# Tuning a helical minibinder against a hemerythrin domain protein

The starting design was a 69-residue minibinder with three helices, modelled against a hemerythrin HHE cation binding domain-containing protein. All structures and binding effects described here came from computation, and none was measured.

Target sequence: MNQSLADELVMMLLEDQRLLQRLFDSGELPSDSYHPRLKALHQRNASRLKEIIRAHCWPGISLVGEEASKAAWLVAQHSVSEAGFMAECVHLLEEAVAKDDAEGWQLAFLQDRVRTLAGEPQYYGTQFDVDENGWPTPFPIKDPASVNERRAQLGLDSLEERLGQMTEQERKRRANSQHAS

Starting binder sequence: MSEDDFDLTLFEKTYNLIENSKLSEEEKKELKKQLFEILAQGQFSRLGEKGFYKIQQIFREDLKEKISQ

The predicted pose of the binder on its target:
């Protein structure tokens, strides 16, 4: 395992979370647009992940451990300004998952984000929008009658179970906001 | 000054709560997955943008109750 690389990937994730927390604490988030400081950080992290991939291929569990490998995946997940790079990461992640060097749910999330950002139906139902009343609803799903078979192949629970969890989280969020006002 | 969570982000506090718990390794793996799924939603959907940070707080509070039992 490459511990130096693992530590770097974890630090990239921590910098992302620290900036995000600072922006919420200052009141700059939530906002109506992609915050320019988050965009700049995500682009810097994407550039570094590209270098890591060029030198080492996808940083899978065998190279960097489970935690740092999830950090690399999250950097790719946040590379929304880099559609071509995200699509390349989907391909690399497919290979890593086939070797048990990454987890299937990571592939599902990244592929679905590539699809939804392109305005296309997602494969696994991992990306959610809101309905007219603000409740979670999945973005359009390709061949929805078979979505749970596809989800199961990548280690996800059923869409209905996931939607139920997200709906309960939103219910609790609303209850807390009504008391906090 | 606490040795554990001083000056840590909500993510770090939540991750450490999972890692330091007496839950089984399989339960820890599932909770870490759920935490990362919340992070992956992030600000890139109307659902995530409006509630991302609050949803993570709710996840951590539910986790505290689960562990204290």
């Amino acid at each position: 395992m490459n511990q130096s690389l693992a530590d770097e990937l974890v630090m990239m994730l921590l910098e992302d979370q620290r900036l995000l927390q600072r922006l919420f604490d200052s009141g700059e988030l939530p906002s109506d647009s992609y915050h320019p400081r988050l965009k700049a950080l995500h682009q810097r992290n994407a550039s570094r992940l590209k270098e890591i991939i060029r030198a080492h291929c996808w940083p899978g569990i065998s190279l960097v451990g489970e935690e740092a490998s999830k950090a690399a995946w999250l950097v790719a997940q946040h590379s929304v300004s880099e559609a071509g790079f995200m699509a390349e990461c989907v391909h690399l992640l497919e290979e890593a998952v086939a070797k048990d060097d990454a987890e299937g749910w990571q592939l599902a999330f990244l592929q679905d984000r590539v699809r939804t950002l392109a305005g296309e139906p997602q494969y696994y139902g991992t990306q959610f929008d809101v309905d007219e009343n603000g409740w979670p609803t999945p973005f359009p799903i390709k061949d929805p009658a078979s979505v749970n078979e596809r989800r199961a192949q990548l280690g996800l629970d059923s869409l209905e179970e996931r939607l139920g969890q997200m709906t309960e989280q939103e219910r609790k969020r609303r209850a807390n906001s009504q008391h906090a006002s | 000054m606490s040795e554990d969570d001083f000056d840590l982000t909500l993510f770090e506090k939540t991750y450490n709560l999972i890692e330091n718990s007496k839950l089984s390794e399989e339960e820890k793996k599932e909770l870490k997955k759920q935490l990362f799924e919340i992070l992956a939603q992030g600000q890139f959907s109307r659902l995530g943008e409006k509630g991302f940070y609050k949803i993570q707080q709710i996840f951590r509070e539910d986790l505290k109750e689960k562990i204290s039992q």

In the binder's first helix, F11 lay against the target's L13, L14 and Q17. The second helix set F36 and A40 against the target's W73, and the following loop placed F44 among the target's Y34, H42, H78, V80 and R113. The third helix reached the target's F24 at one end and K172 and R173 at the other.

Each design carried one or more swaps in the binder and was compared with the parent sequence, meaning the best one found up to that point.

## The N-terminal segment and the central loop

The first design, T9S, left predicted affinity about the same. Like threonine, serine in this loop touched the target's Q17 and R18, suggesting that the extra methyl group contributed little. The swap was not kept.

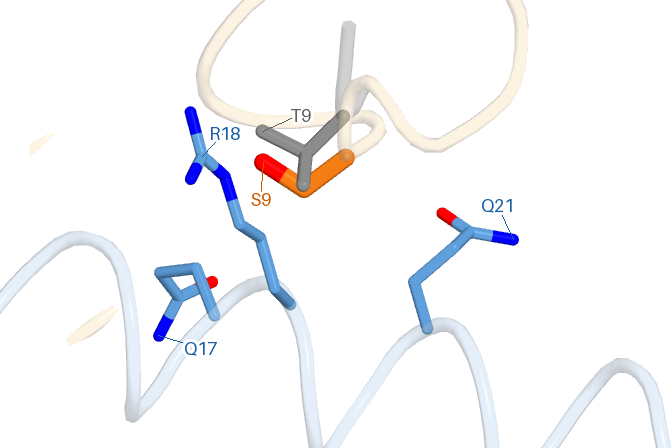
T9S beside the target's Q17, R18 and Q21, with the old side chain in gray, the new one in orange and target residues in blue. In every panel, a dashed line is a polar contact in that particular model; the description keeps to bonds found in a majority of the models.

A design combining F44Y and E49S was also predicted to bind about as well as the parent sequence, which stayed in place. Of the phenylalanine's target partners, tyrosine retained only V80, while adding L117. The binder's E49, early in the third helix, had only grazed the target, so serine had little to lose there.

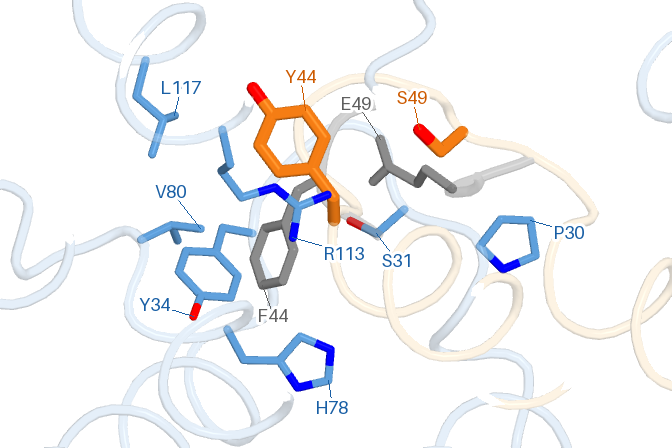
F44Y and E49S with the target's P30, S31, Y34, H78, V80, R113 and L117.

With F44Y alone, predicted affinity again held level, and the swap was left behind. The ring stayed against the target's Y34, V80 and R113 but lost H42 and H78. The site apparently accepted either aromatic residue, with no benefit from a hydroxyl group.

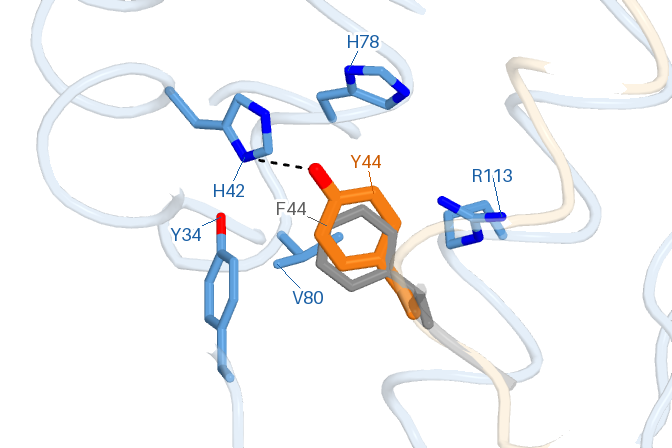
F44Y among the target's Y34, H42, H78, V80 and R113.

## The third helix and the target's R173

L8Y together with K54E was predicted to bind better, and this design became the parent sequence. Lysine in the third helix had rested against the target's R173, placing two positive charges together. Glutamate kept the contact and added a salt bridge. Y8, in the N-terminal loop, found no lasting partner, so the charge reversal was the likelier cause, although neither swap was tested alone.

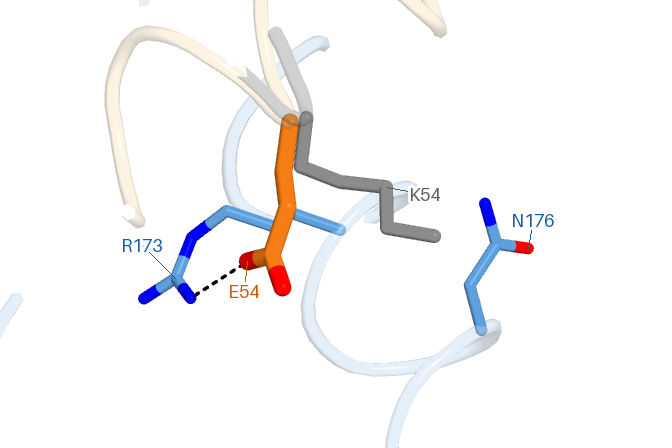
K54E near the target's R173 and N176.

## The end of the second helix and its adjoining loop

Predicted affinity fell with A40L, which was discarded. Alanine had sat against the target's W73 and Q77 while its backbone hydrogen-bonded to R113. Leucine added a contact with the target's L74, but the R113 bond disappeared, as did the one from the binder's L39 backbone to the target's H78. The larger side chain probably kept the helix from seating closely.

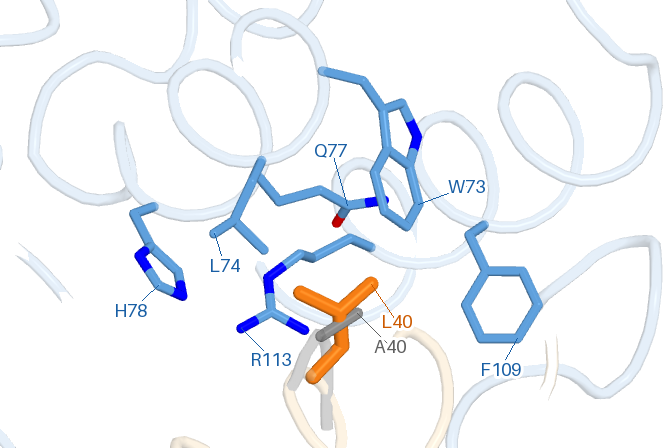
A40L with the target's W73, L74, Q77, H78, F109 and R113.

Q43P raised predicted affinity and was carried forward. Glutamine in the central loop had only brushed the target's H42 and H78, whereas proline nestled against Y34, H78 and V80. Its ring offers a compact nonpolar surface and restricts the backbone, which may have held the loop in a shape suited to the target.

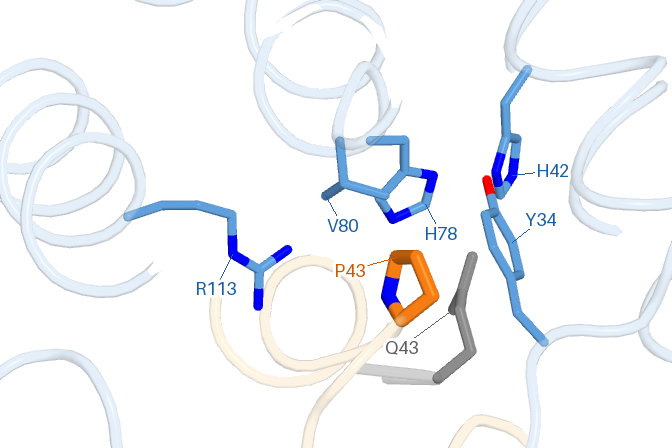
Q43P beside the target's Y34, H42, H78, V80 and R113.

At the same position, P43L was inferior by the score, so proline stayed. Leucine touched the same target residues and H42 as well, so its own contacts did not explain the drop. Farther along, the binder's E49, K50 and Y53 lost contact with the target's L38, L29 and L20, respectively. This was consistent with proline helping to position the third helix.

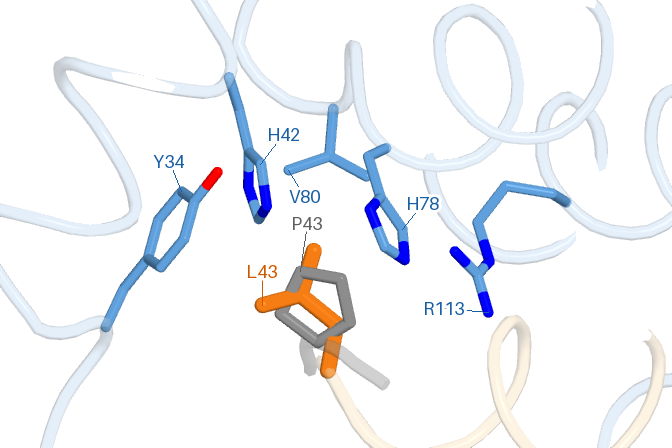
P43L beside the target's Y34, H42, H78, V80 and R113.

The design with L39I and G42V was predicted to bind worse and was dropped. Isoleucine preserved the leucine's contacts with the target's Q17 and L74 and the backbone bond to H78, while valine made no stable contact. Nearby, the binder's A40 lost the target's Q77, and P43 lost H78. Both new side chains branch close to the backbone and may have strained the turn out of the helix, but their effects could not be separated.

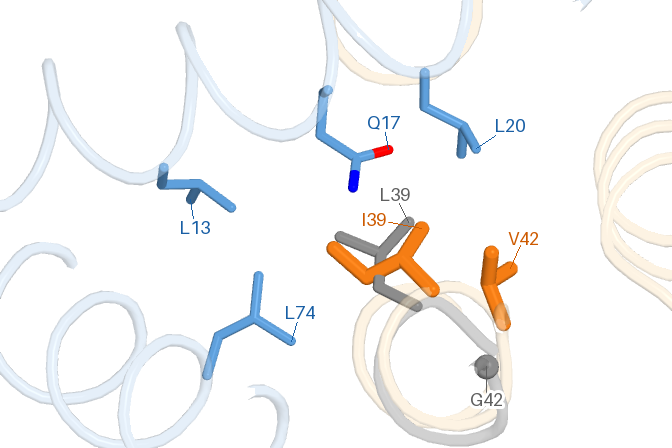
L39I and G42V, shown with the target's L13, Q17, L20 and L74.

Predicted affinity was lower for the combination of A40G, P43L and G48D, and the parent sequence was retained. Glycine made backbone hydrogen bonds to the target's Q77 and R113 but gave up the packing against W73. L43 touched the target's H42 and H78 without reaching Y34 or V80, and D48, at the loop's end, met the target's P30. Since P43L had already been unfavorable alone, the other swaps could not be judged.

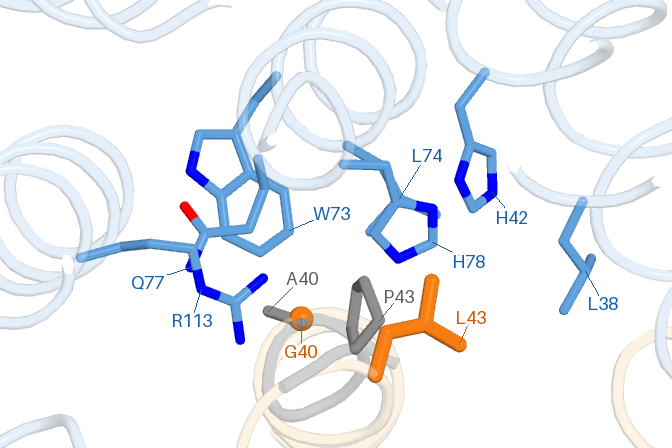
A40G and P43L with the target's L38, H42, W73, L74, Q77, H78 and R113.

## Contacts along the three helices

A design carrying T9S, Q41E and I58V was superior by the score and became the parent sequence. S9 touched the target's Q17 as well as R18. E41, in the second helix, kept its backbone bond to the target's R113 but lost glutamine's bond to the backbone of T126. V58, in the third helix, met the target's Q169, K172 and R173 just as isoleucine had.

Elsewhere, the binder's E12 regained a salt bridge with the target's R18, and the binder's Q34 formed a hydrogen bond to the target's Q165. A negative charge at binder position 41 might suit the nearby arginines, but the contacts singled out no swap, and T9S alone had earlier been neutral.

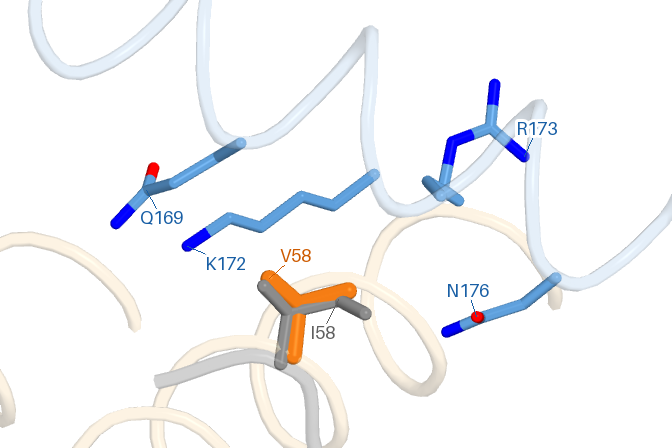
I58V against the target's Q169, K172, R173 and N176.

E12G, Q34R and F52A together lowered predicted affinity and were not kept. Each helix gave something up. Glycine lost the packing against the target's L14 and R18 and the salt bridge to R18, arginine lost the hydrogen bond to Q165, and alanine scarcely reached L20, which phenylalanine had covered. Any of these losses could have mattered, and glycine also tends to destabilize helices.

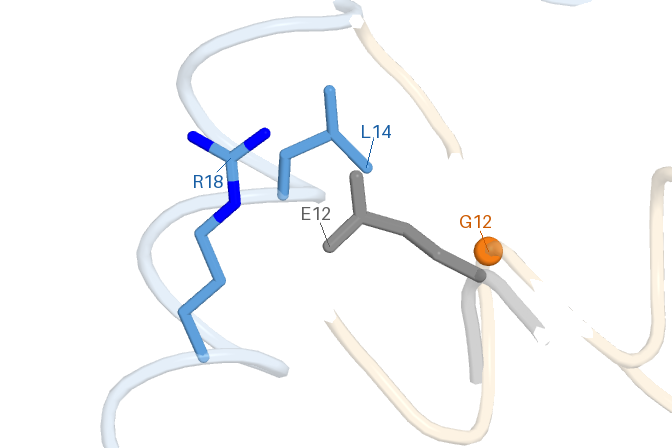
E12G opposite the target's L14 and R18.

The next design paired Y53G with D62E and was predicted to bind worse, leaving the parent sequence unchanged. Tyrosine had hydrogen-bonded to the target's Q21 and lain against Q21 and F24, leaving glycine with only a glancing contact to F24. Farther down the third helix, E62 kept the salt bridge to the target's K172 and added a hydrogen bond to Q169. Removing the ring was therefore the more plausible cause, though it was not isolated.

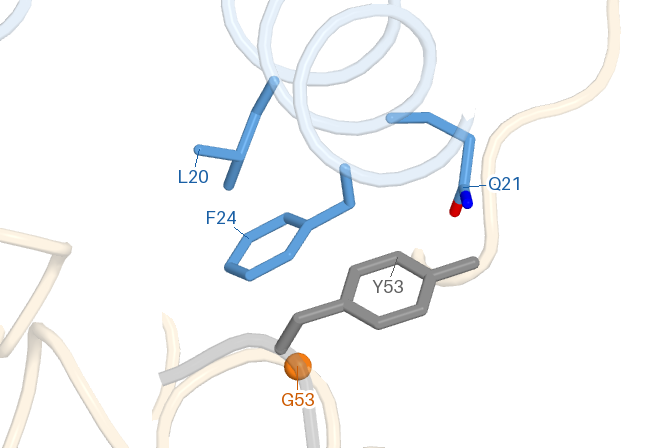
Y53G with the target's L20, Q21 and F24.

For V58N, predicted affinity was lower, and valine was retained. Asparagine hydrogen-bonded to the target's N176 but abandoned the packing against Q169, K172 and R173. Although those residues have polar tips, their carbon chains can form a nonpolar surface. That would explain why isoleucine and valine both fitted here and why a new hydrogen bond was a poor exchange.

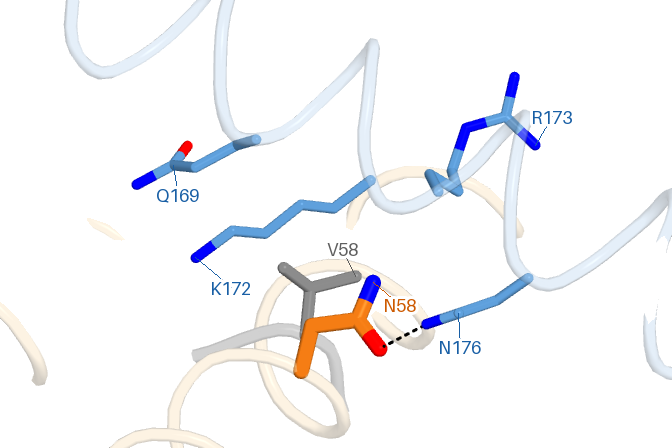
V58N with the target's Q169, K172, R173 and N176.

## The central loop and the start of the third helix

Predicted affinity fell sharply with K50N and G51D, and both were discarded. Asparagine kept the lysine's contact with the target's P30 and added L29. Glycine had just skimmed the target's R173, and aspartate found no regular partner. These local changes explained little, but the binder's second helix also lost contacts with the target's W105, R113 and Q165. One possibility was that aspartate needed room that glycine had left free, shifting the binder as a whole.

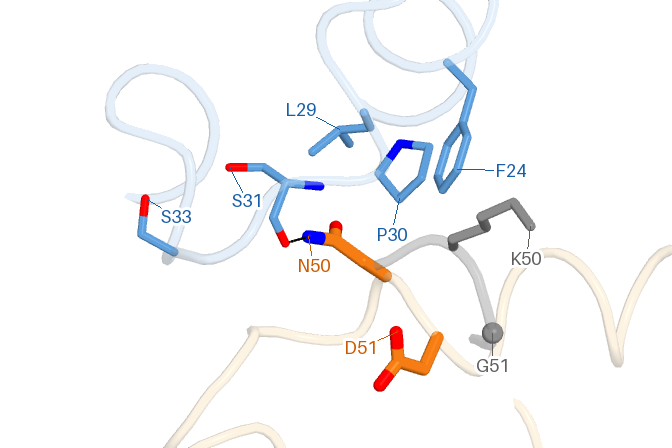
K50N and G51D, with the old binder laid onto the new pose, near the target's F24, L29, P30, S31 and S33.

The design with Q34N, F44V and E54Q was predicted to bind far worse and was set aside. The shorter asparagine no longer reached the target's Q165. Valine touched only V80, where phenylalanine had also met the target's Y34, H42, H78 and R113. Glutamine stayed against the target's R173 but had no charge for a salt bridge. The contrast with the tolerated F44Y suggested that an aromatic ring mattered, though all three swaps may have contributed.

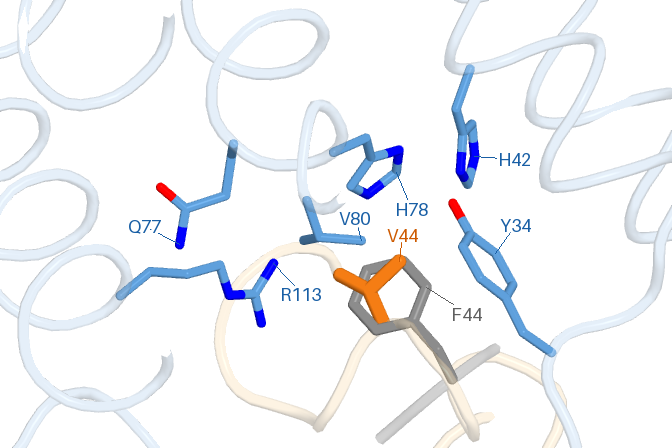
F44V among the target's Y34, H42, Q77, H78, V80 and R113.

P43D combined with E49L was far inferior by the score and was not adopted. In this parent sequence, proline lay against the target's Y34, L38 and H42, whereas aspartate made only faint contact with R113. The binder's E49 by now hydrogen-bonded to the target's S31 and to the backbone of S31 and H35. Leucine touched the target's F24 and L29 but could not replace those bonds. The design thus put a charge at a largely nonpolar site and removed one from a polar site, and either could have been costly.

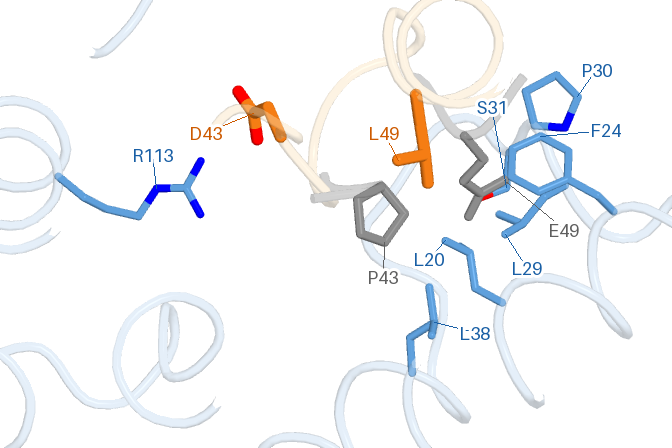
E49L and P43D with the target's L20, F24, L29, P30, S31, L38 and R113.

## What this target wants from a binder

The best design overall carried L8Y, T9S, Q41E, Q43P, K54E and I58V. It was predicted to bind far better than the starting design, and its interface was modelled with confidence.

Final binder sequence: MSEDDFDYSLFEKTYNLIENSKLSEEEKKELKKQLFEILAEGPFSRLGEKGFYEIQQVFREDLKEKISQ

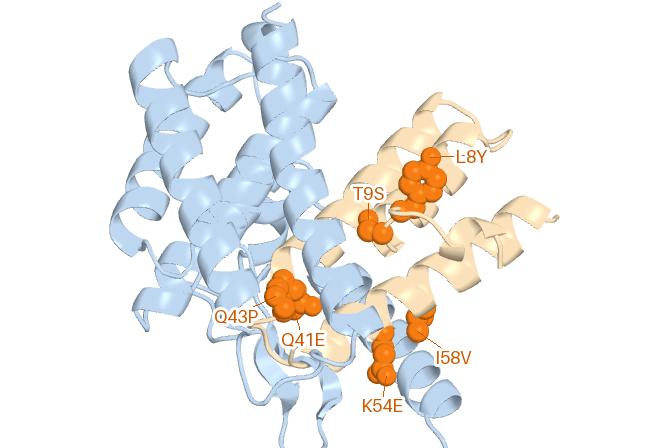
The final complex, with the target in pale blue, the binder in pale orange and side chains that differ from the start as orange spheres.

The clearest preferences in the predictions came from single swaps. They favored a small residue at binder position 40, close to the target's W73 and R113, proline at 43 near the target's Y34, and a nonpolar side chain at 58 against the target's Q169, K172 and R173. Position 44 accepted either phenylalanine or tyrosine.

Less directly, the predictions favored keeping the binder's Y53 and F52 against the target's F24 and L20. They also favored acidic residues at binder positions 12 and 54, facing the target's R18 and R173, and at 49 for hydrogen bonds around the target's S31. The binder's F11, F36, E37 and I55 contacted the target in both the starting and final models but were never varied.

The predictions argued against leucine at binder position 40, replacing P43 and putting asparagine at 58. On the weaker evidence of combined swaps, they also discouraged shrinking the aromatic side chains and replacing the binder's G42 or G51.